# Nanobody design against a bacterial addiction module toxin

A phenylalanine on a strand marks this site on the target, a bacterial addiction module toxin. Beside it, helices present a tyrosine, several lysines and a stretch of acidic residues. Every structure and binding outcome here comes from computational prediction, not measurement.

Target sequence: MYQVKFTSAFKKSYKRIKKRGLEMALLDEVIEKLRLGQTLEEKYRDHELKGNFVGFRECHIKPDWLLIYLIEDDILTLTLADTGSHADLFKM

Starting nanobody (VHH): QVQLQESGGGLVQAGGSLRLSCAASGRTFLLLRVGWFRQAPGKEREFVTAISISIGVTNYADSVKGRFTISRDNAKNTAYLQMNSLKPEDTAVYYCAGSTRLSATEPKYFLYWGQGTQVTVSS

A model of the two together, with the target as the first chain:
């Protein structure tokens, strides 16, 4: 459904969390659901970000494992902006 | 609507090297991951290696680590498998496979398959 794009930050973070030994299949499953245009189940706590991140969405792969992404329907593009813990992404 | 075509298979003596190529065509923007599986006579198809196209994450089966290297030329939509220090146990049909997932290693998550290329390693 959507063309997937990756930011440099996401690429770096993906490699980091893989080295930590996290179950990458969980992240991949969520990315596939988003690529297909599916609405995420409530357990993912998907929501819109505010302030400086307006337009971006955040969902929870696990309670402290986040995926930050952007959907641009007009160009059918899913951008994977970053992933990691709250500490990784927000530095506190 | 992705087509995958392998090339580079053949007969080689033990200890030798081969390089396989997998050219992708069609709607290649659907591919997030490309890899190689192999199947020897009388055995199940097994994972060999894969690379996540944009992010460069690789996986290798334990039996090939240190001997095989996967790489990709994104401009040519082509993946390569460099096979060194080949053993008779590496004899198999090698299949290129493509996935819409970033880290898949199981055959069921690969939606696109080439026709296979024979690699035969003689002792």
């Amino acid at each position: 459904m959507y063309q997937v794009k990756f930011t440099s930050a996401f690429k770096k973070s993906y490699k980091r969390i893989k080295k930590r030994g996290l179950e990458m299949a969980l992240l991949d499953e969520v990315i596939e659901k988003l690529r297909l245009g599916q609405t995420l189940e409530e357990k993912y706590r998907d929501h819109e970000l505010k302030g400086n991140f307006v337009g971006f969405r955040e969902c929870h792969i696990k309670p402290d494992w986040l995926l930050i992404y952007l959907i641009e329907d007009d160009i059918l593009t899913l951008t994977l902006a970053d992933t990691g813990s709250h500490a990784d992404l927000f530095k506190m | 609507q992705v087509q995958l075509q392998e090339s580079g298979g053949g007969l080689v003596q033990a200890g030798g090297s081969l390089r396989l190529s997998c050219a992708a065509s069609g709607r290649t923007f659907l591919l997030l991951r490309v890899g190689w599986f192999r199947q020897a006579p009388g055995k199940e198809r097994e994972f060999v290696t894969a690379i996540s196209i944009s992010i460069g994450v690789t996986n290798y089966a334990d039996s090939v680590k240190g001997r095989f290297t996967i790489s990709r030329d994104n401009a040519k939509n082509t993946a390569y498998l460099q096979m060194n220090s080949l053993k008779p146990e590496d004899t198999a049909v090698y299949y290129c496979a493509g996935s819409t997932r970033l880290s898949a290693t199981e055959p069921k998550y690969f939606l696109y398959w080439g026709q296979g290329t024979q690699v035969t390693v003689s002792s």

Numbering is sequential along each chain, with no antibody scheme applied. At the start, binder CDR2 residues S54, I55 and V57 cover target F6, K11, Y14, K15 and K18. In CDR3, L102 lies against F6 and Y14, while T100 and S103 hydrogen-bond to target E32 and D28, respectively. Each step makes replacements in the parent sequence, the best design so far, and is compared with it.

## The acidic helix and the aromatic patch

Step 1 changes S to A at position 103 and Y to K at position 109, both in CDR3. Provided these are present, the binder's hold is predicted to loosen sharply. S103 bonds to target D28 through backbone and side chain, whereas Y109 has no steady contact. The variant has no reliable pose. Losing the serine hydroxyl is a plausible cause, though this pair cannot establish it.

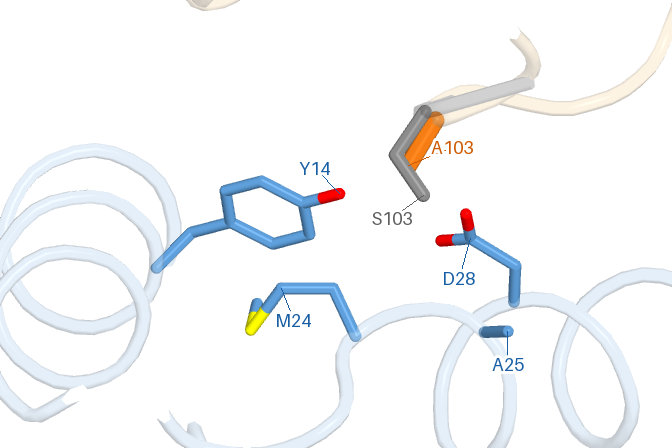
S to A at position 103, overlaid on the parent pose near target M24, A25 and D28, with the old side chain gray, the new one orange and target residues blue. In every panel, a dashed line is a polar contact in that particular model; a bond that most other predictions lack is treated as absent in the text.

Step 2 changes S to Y at position 54 and V to T at position 57. Probably, the modelled binder now grips more tightly, and it becomes the parent sequence. Y54 keeps the contact with target F6, perhaps offering it more surface. T57 retains Y14 and K18 but leaves K15. Binder I55 trades K11 for F10 and K15, and binder F29 reaches Q3.

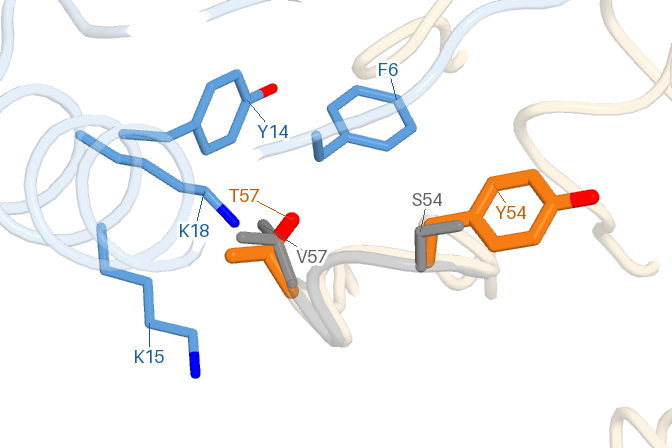
S to Y at position 54 and V to T at position 57, with target F6, Y14, K15 and K18.

Step 3 changes N to V at position 59 and L to V at position 102. Predicted target engagement is greatly reduced. In the parent, N59 only grazes target K18, while L102 rests on F6 and Y14 and bonds to D28 through its backbone. No dependable pose emerges. Valine may be too short for the aromatic patch, but either replacement could be responsible.

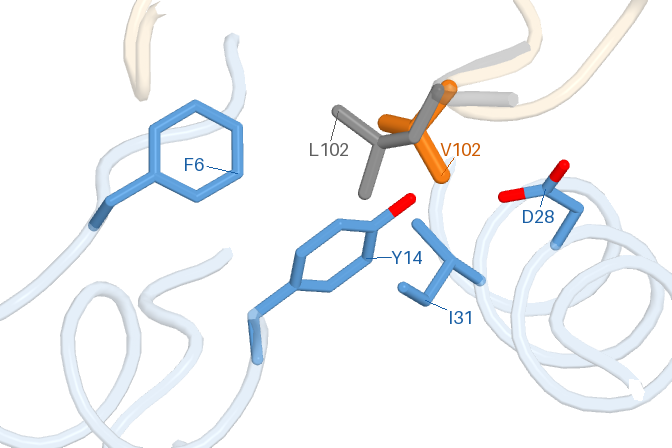
L to V at position 102, overlaid on the parent pose near target F6, Y14 and D28.

## CDR2 beside F6 and the lysines

Step 4 changes Y to L at position 54. With leucine present, the hold is expected to loosen greatly. The tyrosine contact with target F6 gives way to an uncertain pose, suggesting that hydrophobicity alone is not enough here.

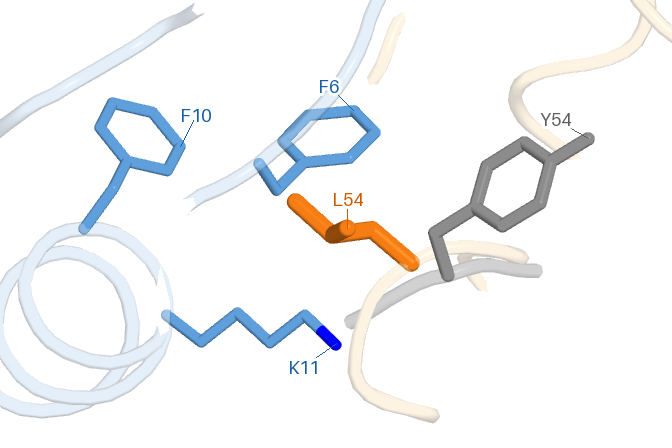
Y to L at position 54, overlaid on the parent pose near target F6, F10 and K11.

Step 5 changes T back to V at position 57. The modelled binder probably holds about as tightly, and the parent sequence stays. These similarly shaped residues both lie against target Y14 and K18. Binder I55 regains K11, while T58 loses a backbone hydrogen bond to K18. The tie points to Y54 as the main source of the gain in step 2.

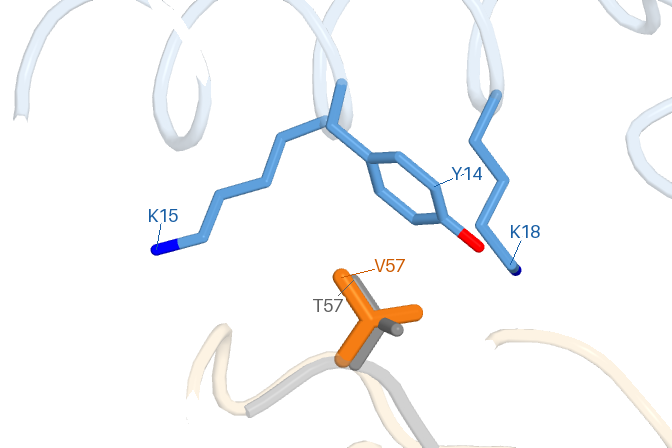
T to V at position 57, with target Y14, K15 and K18.

Step 6 changes Y to N at position 54. Computed engagement falls far below the parent's. A small amide replaces the ring that touches target F6, and the binder has no settled placement. Polarity alone seems insufficient too.

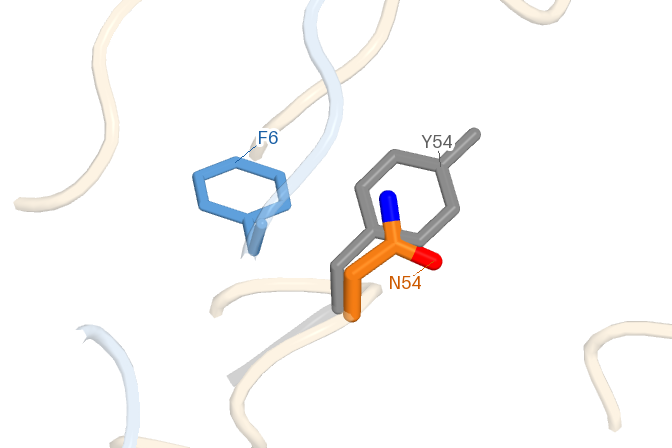
Y to N at position 54, overlaid on the parent pose beside target F6.

Step 7 changes Y to V at position 54. Provided valine is present, the predicted hold is much looser. No trustworthy pose replaces the one with tyrosine against target F6. Smaller size is an incomplete explanation, since the starting serine makes that contact.

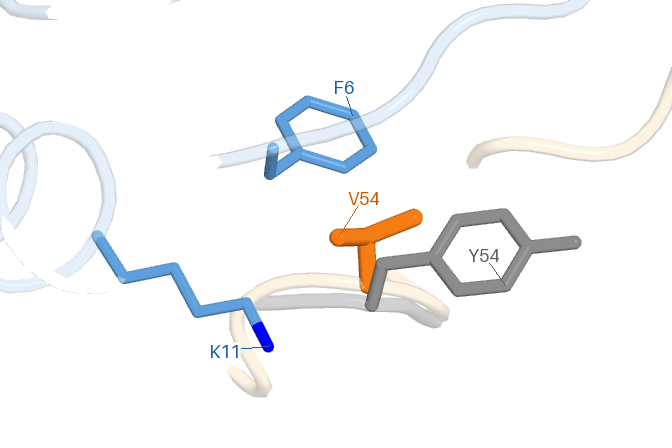
Y to V at position 54, overlaid on the parent pose near target F6 and K11.

## The strand and its neighbouring helices

Step 8 changes L to F at position 32, in CDR1, and S to A at position 103. Probably, the pair leaves the modelled binder far less tightly bound. In the parent, L32 sits against target V4 and F6, and S103 bonds to D28. The new pose is unreliable. Crowding at the strand and loss of the hydroxyl are both possible causes.

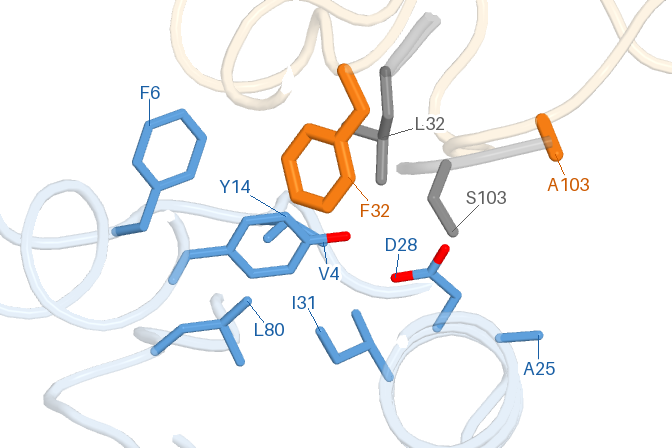
L to F at position 32 and S to A at position 103, with target V4, F6, Y14 and D28.

Step 9 changes Y to E at position 54. Predicted engagement improves, and this variant becomes the parent sequence. E54 still lies against target F6, and binder R101 gains a salt bridge to E29. Glutamate may suit the spot because its methylene groups can touch the ring while its charge complements nearby target K11. Leucine, asparagine and valine all branch closer to the backbone without offering that charge, although the contacts do not fully explain the ranking.

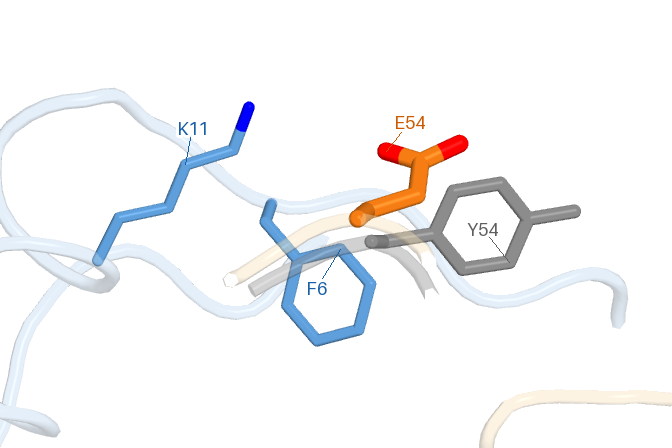
Y to E at position 54, with target F6 and K11.

Step 10 changes F to I at position 29 and S to H at position 103. With both present, the hold is predicted to loosen sharply. I29 keeps the contact with target Q3. H103 touches M24 and retains the backbone bond to D28, but the side-chain bond disappears, as does the bond from binder T100 to E32. These losses suggest that histidine disturbs CDR3, though its effect is not isolated.

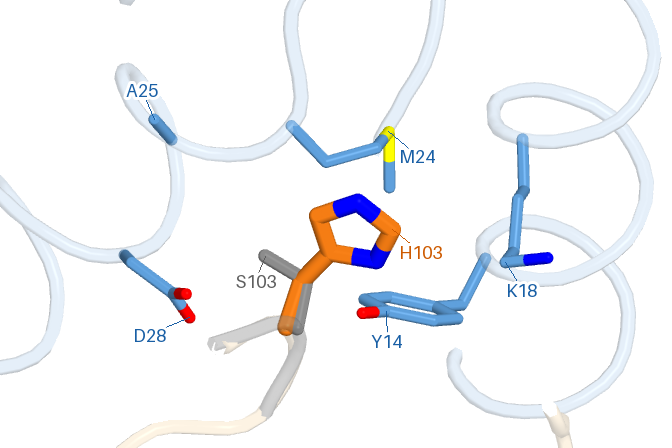
S to H at position 103, with target M24, A25 and D28.

Step 11 changes I to Q at position 55 and R to Y at position 101. The modelled binder probably grips far less tightly. In the parent, I55 nestles among target F6, F10, Y14 and K15, while R101 lies against D28 and pairs with E29. The variant has no credible pose. It puts a polar group in a largely hydrophobic patch and removes a complementary charge, and either could matter.

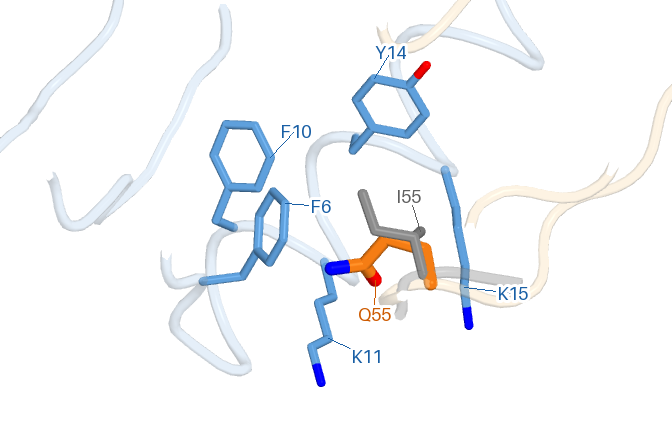
I to Q at position 55, overlaid on the parent pose near target F6, F10, Y14 and K15.

Step 12 changes S to A at position 103, alone. Computed engagement is greatly reduced, with no reliable pose. Alanine keeps a backbone able to bond to target D28 but lacks the hydroxyl, so the side-chain bond appears important. This replacement could by itself account for steps 1 and 8.

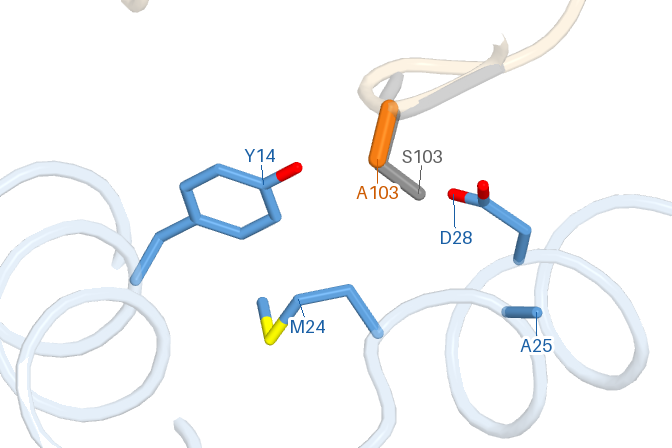
S to A at position 103, overlaid on the parent pose near target Y14, M24, A25 and D28.

Step 13 changes I to F at position 55 and T to K at position 58. Provided both are present, the expected hold is much looser. I55's contacts with the aromatic patch and T58's backbone bond to target K18 give way to an uncertain pose. Phenylalanine may be too bulky, or the added lysine may repel the target's lysines.

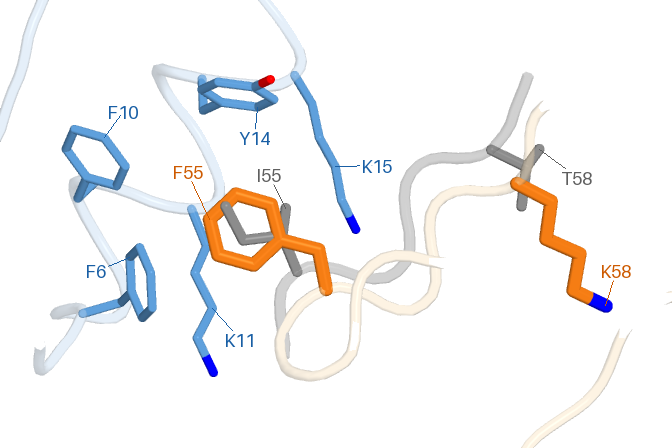
I to F at position 55 and T to K at position 58, with target F6, F10, Y14 and K15.

## CDR1 and CDR3 around the aromatic patch

Step 14 changes R to S at position 33, in CDR1. Probably, this leaves the modelled binder gripping more tightly, and it becomes the parent sequence. Neither residue makes steady contact with the target. Binder N59 gains a hydrogen bond to K18, while L102 gives up a contact with F10. The effect is presumably indirect, and the contacts do not establish its cause.

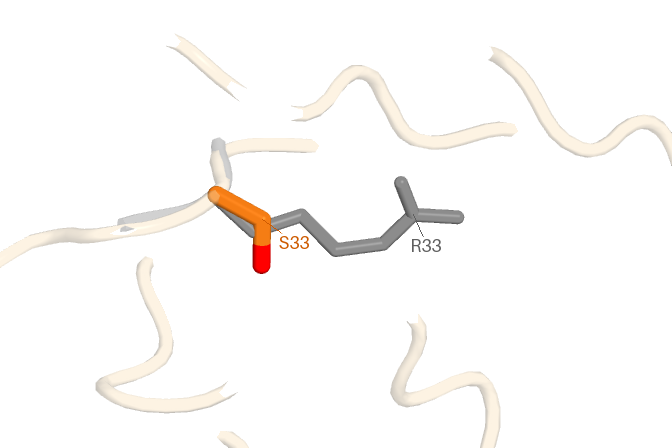
R to S at position 33, with no target residue close enough to be drawn.

Step 15 changes L to F at position 32 and L to G at position 102. Predicted engagement drops steeply. The parent's leucines both touch target F6, with L32 also on V4 and L102 on Y14, whereas the variant has no dependable pose. Glycine removes a packing side chain and adds flexibility, but phenylalanine may share the blame.

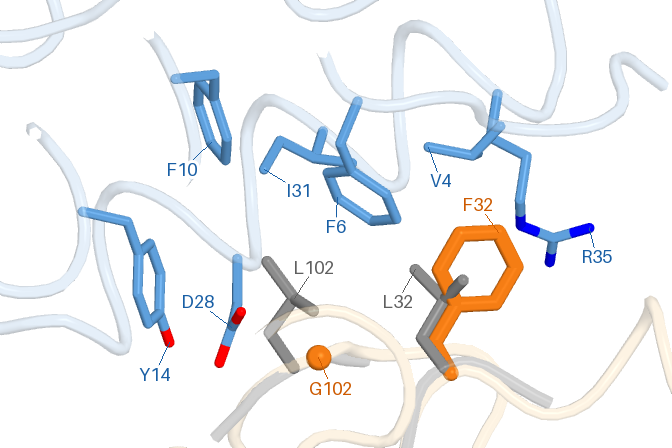
L to F at position 32 and L to G at position 102, overlaid on the parent pose near target V4, F6, Y14 and D28.

Step 16 changes T to Q at position 100. With glutamine present, the predicted hold stays about the same, and the parent sequence is kept. Q100 still touches target R35 but loses the hydrogen bond to E32. Binder R101 switches its salt bridge from E29 to E32, which may compensate.

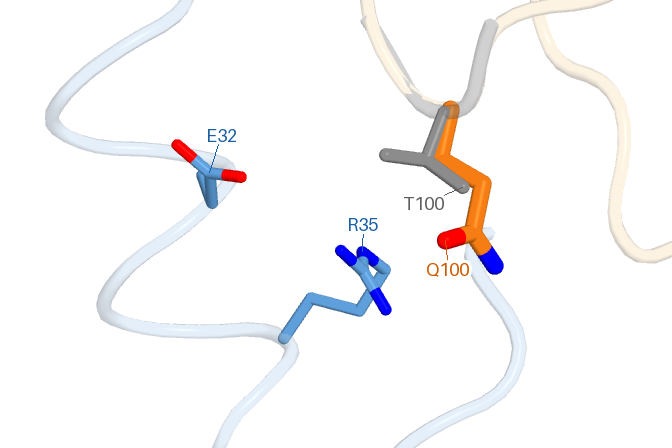
T to Q at position 100, with target E32 and R35.

Step 17 changes L to K at position 102. The modelled binder probably holds far less tightly. Leucine's contacts with target F6, Y14 and D28 give way to an unreliable pose, likely because burying a charge against the aromatic rings is costly. Together with the valine and glycine variants, this suggests a need for a hydrophobic side chain with enough reach.

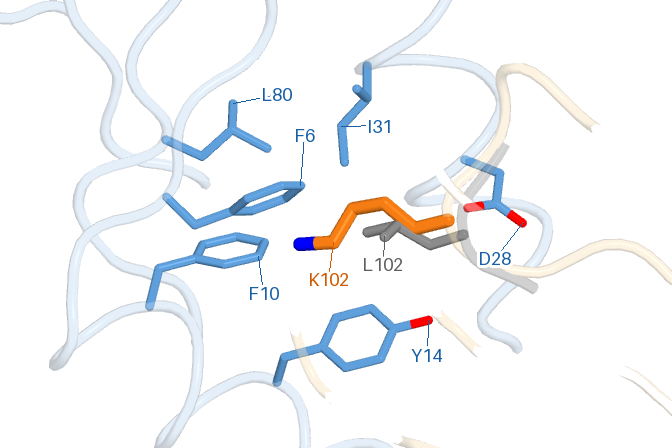
L to K at position 102, overlaid on the parent pose near target F6, F10, Y14 and D28.

## The whole interface

The best design is the one from step 14, carrying R to S at position 33, S to E at position 54 and V to T at position 57. It is predicted to bind far better than the start, with a confidently modelled interface in which binder E54 forms a salt bridge to target K11.

Final sequence: QVQLQESGGGLVQAGGSLRLSCAASGRTFLLLSVGWFRQAPGKEREFVTAISIEIGTTNYADSVKGRFTISRDNAKNTAYLQMNSLKPEDTAVYYCAGSTRLSATEPKYFLYWGQGTQVTVSS

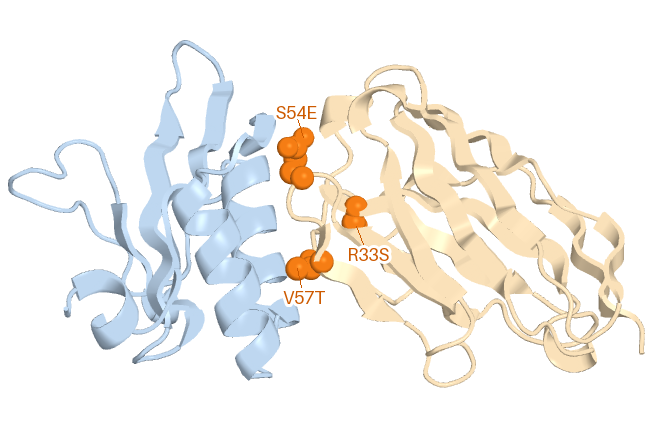
The final complex, with the target pale blue, the binder pale orange and side chains that differ from the start as orange spheres.

The predictions favor hydrophobic cover for target F6 and Y14, flanked by matching polar groups. Binder L32, I55 and L102 supply that cover, although the evidence for L32 and I55 comes only from paired replacements. Position 54 does best with glutamate, next to F6 and K11, followed by tyrosine. Threonine or valine suits position 57, and T58 and N59 hydrogen-bond to target K18.

On the acidic side, the models favor the small hydroxyl of binder S103 at target D28, with R101 supplying positive charge near E29 or E32. Position 100 accepts threonine or glutamine. Away from direct contact, serine is preferred to arginine at position 33. The predictions argue most clearly against alanine at 103, lysine at 102, and leucine, asparagine or valine at 54.